Biochemist: The target is a small CPxCG-related zinc finger protein from Haloferacales, and the binder is a 121-residue nanobody.

Target sequence: MSETYLCSVCREPTERSYGVRYIVLTCPACGRHGRHVHASLVPLLDRVPESERSDDWEDRPLDERLLEALERGDISLGDTAV

Starting design: EVQLLESGGGLVQPGGSLRLSCAASGFTIGDHVTYWVRQAPGKGPEWVSTITAGDGSTYYADSVKGRFTISRDNSKNTLYLQMNSLRAEDTAVYYCAKVEPEGYYSGKRYRGQGTLVTVSS

In silico complex, binder last:
């Protein structure tokens, strides 16, 4: 069973055979080296209130958005399968 | 041989709808992660939406969330993109794609030839 990871920058999907919160690789689409987050974590960002979203929210890497949301307490990883 | 064949593109007015299809052969569509990418004139590729293998969880770019729906029909081995409330900025060639199987140094992506969607008054 494969798990889906999304490039933090361009969202290109990648499959791996194990489940962790993120993997580090060079994205085959955009060439950026960095975190590819487990796809199941991405919907947690919908819990961030729009009033707390920066003007550049849609341009921010997924991993940065997740870390900020965790620090503010808008989301919790205790609710996730990974 | 893996093949992906897109269809359903065309000219549509702003606010209109289109449904894109992607017929897959050489693999079982429900067993693989599949996704849509688009490329507007003069721009680089932009990821649009992904559907996962197995349970079929779906993910969307912020620019299309709430307007586009990715789905599949395993009995027809076909991926779909339902596009509603279309805007001029949705004008692009749309490609369906299959995640490259876990492998070393794969720069090859399985995608079709694309289908052109033009949103214009």
């Amino acid at each position: 069973m494969s798990e889906t990871y999304l490039c933090s920058v361009c969202r290109e999907p990648t499959e791996r055979s194990y489940g962790v919160r993120y993997i580090v690789l060079t994205c085959p689409a955009c060439g950026r080296h960095g975190r590819h987050v487990h796809a199941s974590l991405v919907p947690l960002l919908d819990r961030v209130p729009e009033s707390e979203r920066s003007d550049d929210w849609e341009d921010r890497p997924l991993d940065e958005r997740l870390l900020e949301a965790l620090e503010r307490g808008d989301i919790s990883l205790g609710d996730t399968a990974v | 041989e893996v093949q992906l064949l897109e269809s359903g593109g065309g000219l549509v007015q702003p606010g209109g709808s289109l449904r894109l299809s992607c017929a897959a052969s050489g693999f079982t569509i429900g067993d693989h992660v599949t996704y849509w990418v688009r490329q507007a004139p003069g721009k680089g590729p932009e990821w649009v939406s992904t559907i996962t293998a197995g349970d079929g969880s779906t993910y969307y770019a912020d620019s299309v969330k709430g307007r586009f729906t990715i789905s599949r029909d395993n009995s027809k081995n076909t991926l779909y993109l339902q596009m509603n409330s279309l805007r001029a900025e949705d004008t692009a060639v749309y490609y369906c794609a299959k995640v490259e199987p876990e492998g070393y140094y794969s720069g090859k992506r399985y995608r079709g030839q694309g289908t052109l969607v033009t949103v214009s008054s």

How does the nanobody sit on the target?

Structural biologist: Numbering each chain sequentially, it centres on the target strand from R11 to E15. Binder residues V33, Y35, T50 and V99 surround target P13, while binder Y35 and R109 engage target E12. The framework contributes too: W47 lies against target R11, and D62 and K65 form salt bridges with target R65 and D46, respectively. All the structures and outcomes here are computed predictions, with no experiment behind them.

Biochemist: Each trial mutates the best design so far, which we call the template. What does R109Y in CDR3 do?

Structural biologist: The modelled interface deteriorates sharply. The arginine forms a salt bridge with target E12, hydrogen-bonds to the backbone of P28 and touches A29. With tyrosine, the binder cannot be placed reliably. Losing the positive charge beside a glutamate is one plausible cause.

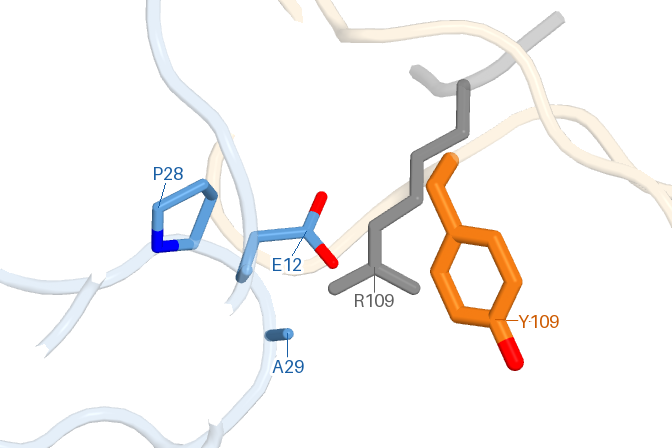
R109Y near target E12, P28 and A29, with the old side chain gray, the new one orange and target residues blue. These views use one predicted model apiece and draw its polar contacts as dashes; only those that persist from model to model count as bonds in the text.

Biochemist: And Y35Q, in CDR1?

Structural biologist: It is far inferior by the score. The tyrosine rests against target E12 and P13 and hydrogen-bonds to E12, whereas the glutamine variant has no dependable pose. Glutamine can make hydrogen bonds too, so what it lacks may be a flat ring to lay against the proline.

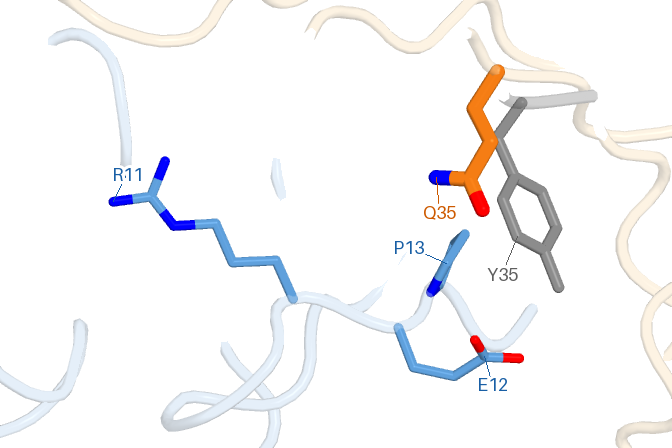
Y35Q beside target R11, E12 and P13.

Biochemist: How does T52K fare in CDR2?

Structural biologist: That mutation is also far inferior to the template. The compact threonine sits against target T4, and with lysine the docking becomes uncertain. A long, charged chain may not fit there.

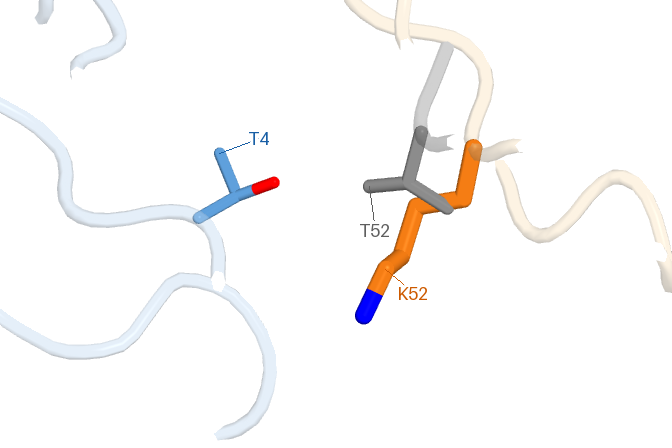
T52K next to target T4.

Biochemist: What happens with Y35V?

Structural biologist: The modelled interface deteriorates badly. No trustworthy arrangement replaces the tyrosine's contacts with target E12 and P13. Valine is short and branched, and probably cannot cover the same surface.

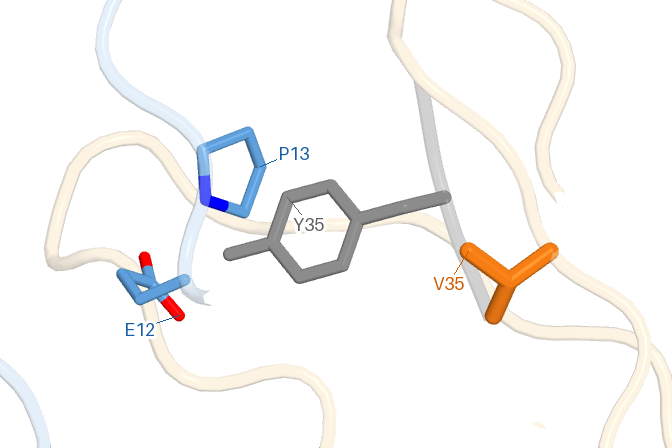
Y35V with target E12 and P13.

Biochemist: What about T50Y, in CDR2?

Structural biologist: By the score, it is much inferior. The threonine touches target P13, but the tyrosine variant finds no clear binding mode. Other binder residues already surround that proline, so an extra ring may crowd them.

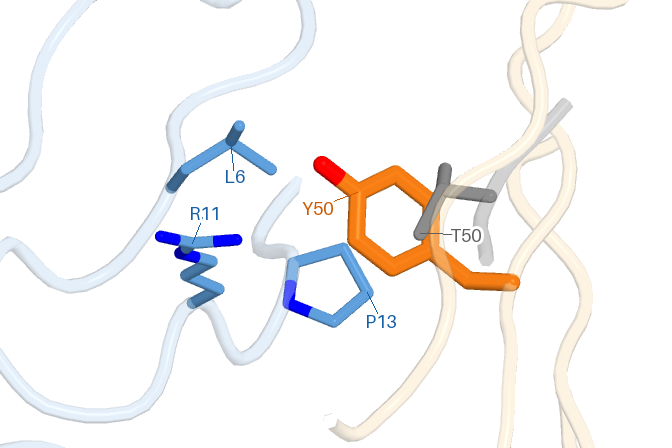
T50Y among target L6, R11 and P13.

Biochemist: And Y59V, in the same CDR?

Structural biologist: The modelled interface improves, and this becomes the template. The tyrosine lies against A39 and P43 on a helical stretch of the target. Valine keeps both contacts and adds target L6, which binder W47 now reaches as well. A compact hydrophobic side chain seems to let this nonpolar patch settle closer.

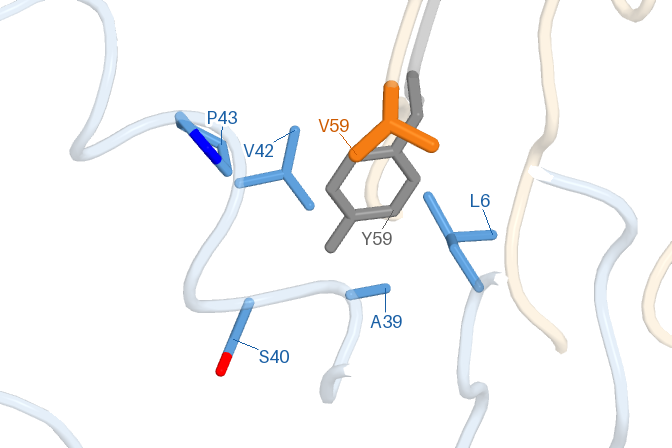
Y59V facing target L6, A39, S40, V42 and P43.

Biochemist: With V59 carried forward, what does Y35L give?

Structural biologist: A design far inferior by the score. Where tyrosine meets target E12 and P13, leucine leaves the pose unresolved. Taken with the valine result, this suggests that hydrophobicity alone is not enough at this position.

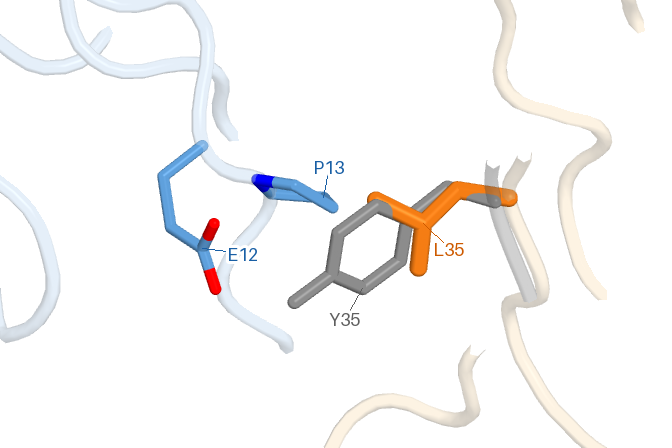
Y35L alongside target E12 and P13.

Biochemist: How does T52Y compare with the template?

Structural biologist: The modelled interface deteriorates severely. The threonine's contact with target T4 gives way to an uncertain placement of the binder. Lysine and tyrosine differ chemically but are both much larger than threonine, which points to limited room.

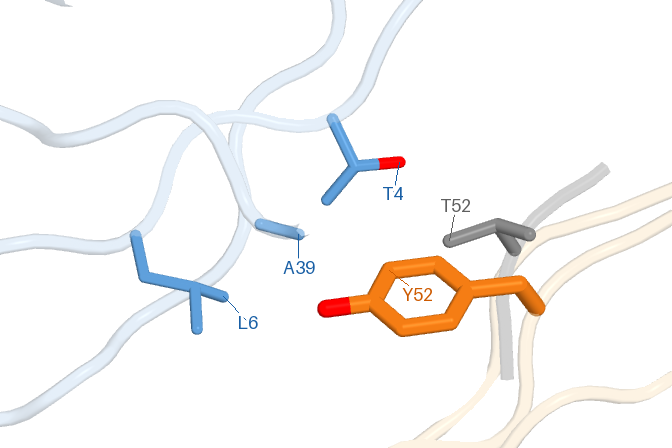
T52Y near target T4, L6 and A39.

Biochemist: What comes of Y35W?

Structural biologist: It is far superior by the score, so W35 joins V59 in the template. Tryptophan stays on target P13 and gives up the tyrosine's contacts with E12, including the hydrogen bond. Elsewhere, binder H32 and the backbone of V33 gain hydrogen bonds to target E15, and binder R109 now also presses against E12. Some packing is lost: binder T50 and V99 ease away from target P13, and W47 from target L6.

Aromatic faces pair well with proline rings, so my inference is that the broad indole seats the strand in a way that favors the surrounding polar contacts. The tyrosine's hydrogen bond appears dispensable.

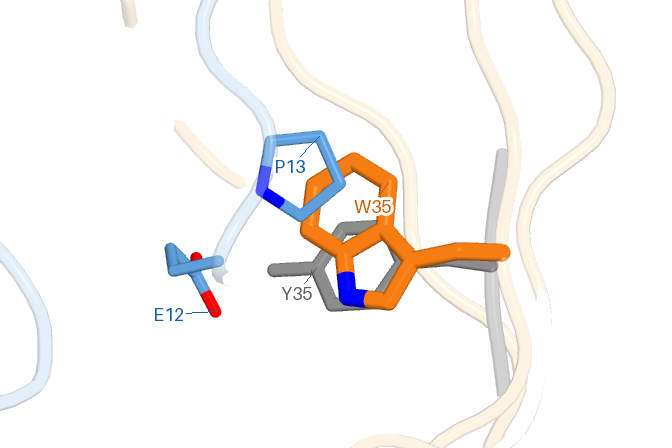
Y35W beside target E12 and P13.

Biochemist: What if V59Y now restores the original tyrosine?

Structural biologist: The result is inferior by the score, and V59 stays. In this template valine touches target L6, V42 and P43. Tyrosine contacts A39, V42 and P43 and hydrogen-bonds to the A39 backbone, but misses L6. Binder E102 gains a backbone hydrogen bond to target R16, and binder S106 meets target P28. However, binder K65 loses its salt bridge to target D46, and binder D62 comes close to the similarly charged target E58. Those costs apparently outweigh the additions.

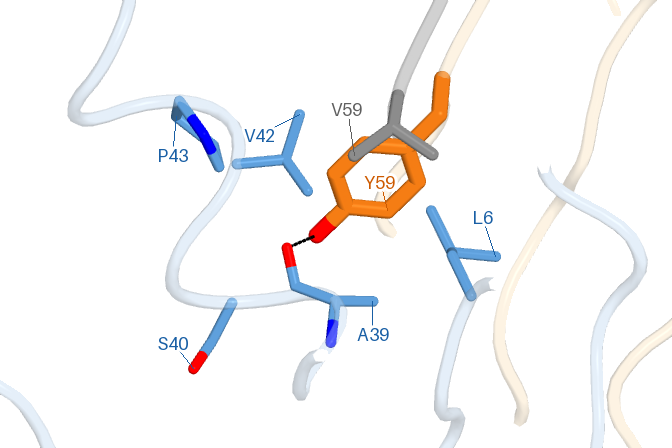
V59Y with target L6, A39, S40, V42 and P43.

Biochemist: What does V99I do in CDR3?

Structural biologist: The modelled interface is essentially unchanged in quality, so the template keeps valine. V99 only grazes target P13, T14 and E15. Isoleucine makes firmer contact with E15, but the extra carbon brings no evident benefit.

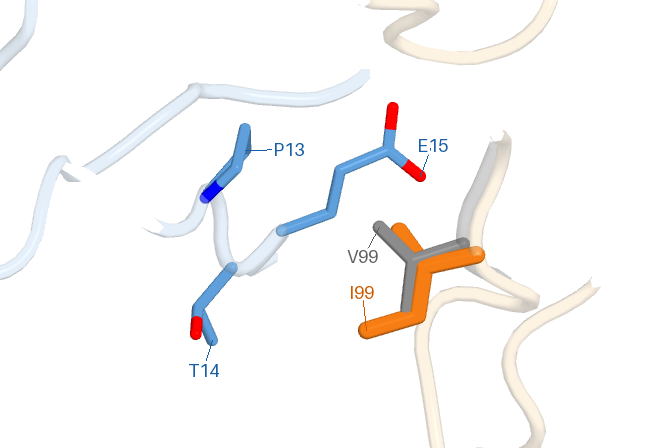
V99I along target P13, T14 and E15.

Biochemist: And V99H?

Structural biologist: Here the modelled interface deteriorates. In place of valine's light contacts, histidine hydrogen-bonds to the backbone of target P13, and binder W47 and T50 regain target L6 and P13, respectively. But binder R109 loses the hydrogen bonds it makes in the template to that same backbone and to target T14, and binder H32 loses its bond to target E15. Histidine may be competing with the arginine, disrupting a network for the sake of one bond.

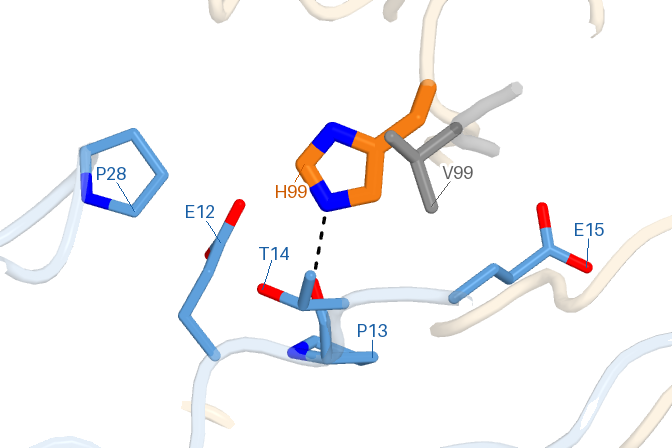
V99H near target E12, P13, T14, E15 and P28.

Biochemist: How does the trial of V33Y in CDR1 turn out?

Structural biologist: Far inferior by the score. The valine nestles among target T4, P13 and E15, with its backbone bonded to E15. Tyrosine yields no convincing complex, perhaps because its bulk holds the loop away from the strand.

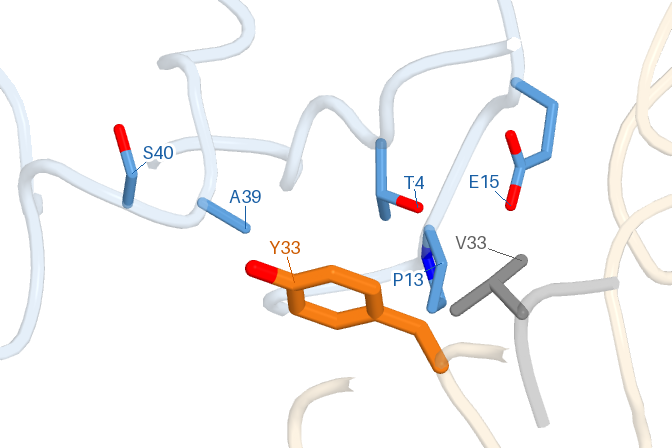
V33Y among target T4, P13, E15, A39 and S40.

Biochemist: What is the effect of R109K?

Structural biologist: The modelled interface deteriorates greatly. In the template, arginine lies against target E12 and P28, forms a salt bridge with E12, and hydrogen-bonds to T14 and the P13 backbone. Lysine retains only the salt bridge. Charge alone therefore seems insufficient: arginine's flat guanidinium group can donate hydrogen bonds across a wider span than lysine's single amine.

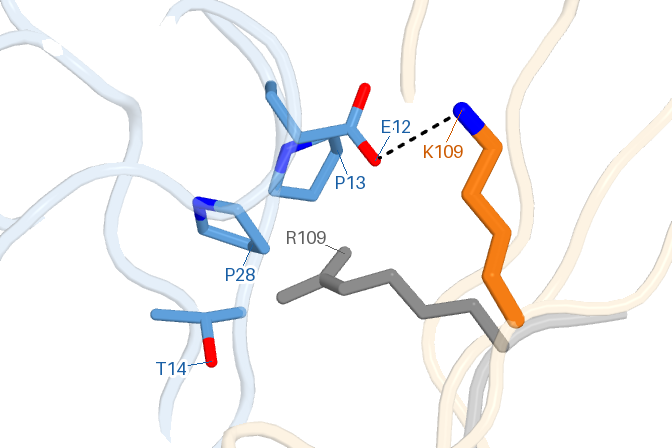
R109K with target E12, P13, T14 and P28.

Biochemist: And W35R?

Structural biologist: By the score, that is far inferior to the template. Tryptophan covers target P13, while arginine leaves the binder without a reliable position. Even with target E12 nearby, a positive charge apparently cannot stand in for an aromatic ring.

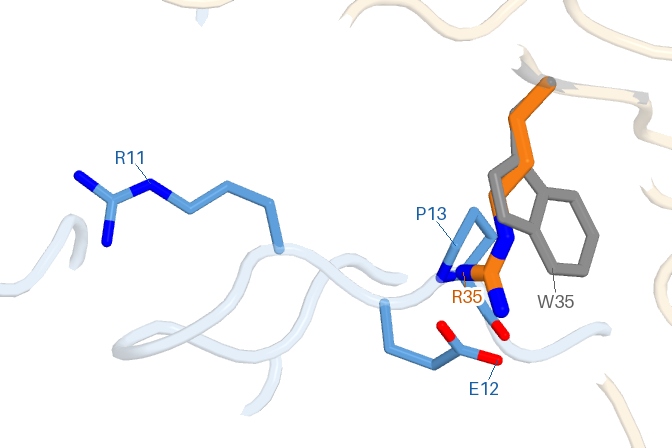
W35R laid onto the template's pose, beside target R11, E12 and P13.

Biochemist: What about A53W, in CDR2?

Structural biologist: The modelled interface deteriorates steeply. Alanine just brushes M1 and S2 at the target's N-terminus. Tryptophan makes fuller contact with both, but binder H32 loses its hydrogen bond to target E15. Packing against a possibly mobile chain end may be worth little, though the contacts do not fully explain so large a drop.

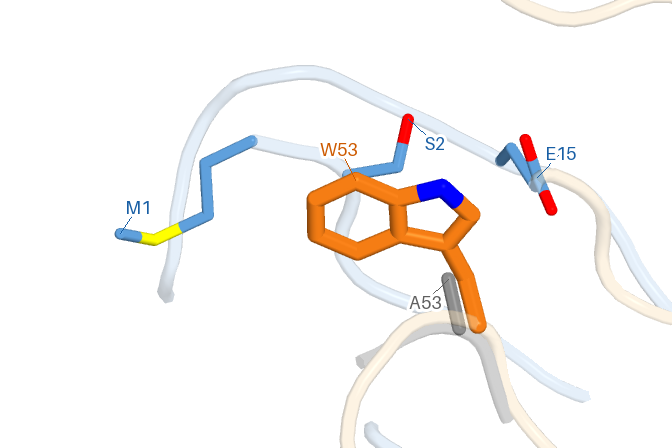
A53W near target M1, S2 and E15.

Biochemist: Which design is best overall?

Structural biologist: The one carrying Y35W and Y59V. It is far superior to the start by the score, and its interface is predicted with confidence.

Final design: EVQLLESGGGLVQPGGSLRLSCAASGFTIGDHVTWWVRQAPGKGPEWVSTITAGDGSTVYADSVKGRFTISRDNSKNTLYLQMNSLRAEDTAVYYCAKVEPEGYYSGKRYRGQGTLVTVSS

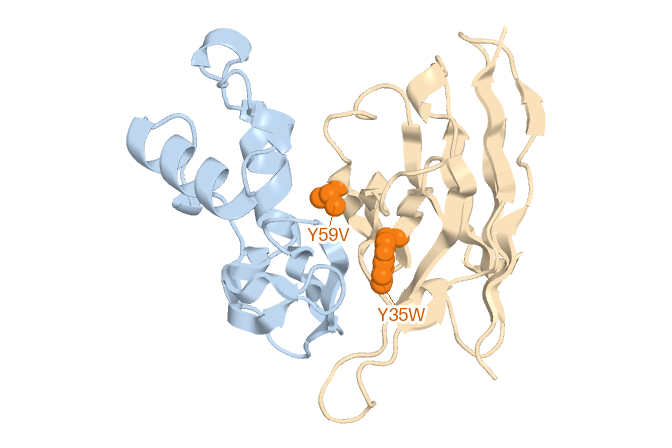
The whole final complex, with the target pale blue, the binder pale orange and the side chains from Y35W and Y59V as orange spheres.

Biochemist: So what does this target want from a binder?

Structural biologist: The predictions favor an aromatic face on target P13, with polar contacts on either side. That means a ring at binder position 35, tryptophan ahead of tyrosine, and arginine at 109 to engage target E12, P13 and T14. Binder H32 and the V33 backbone hold target E15. At position 59, compact valine suits the target's L6, V42 and P43 patch better than tyrosine does. Salt bridges from binder D62, K65 and E102 to target R65, D46 and R16, respectively, round out the modelled interface, though no trial mutates those residues.

The predictions disfavor the aliphatic, amide and charged replacements tried at 35, lysine or tyrosine at 109, and large side chains at 33, 50, 52 and 53. Position 99 accepts valine or isoleucine more readily than histidine. Above all, they argue against gaining a local contact at the expense of the hydrogen bonds along the target strand.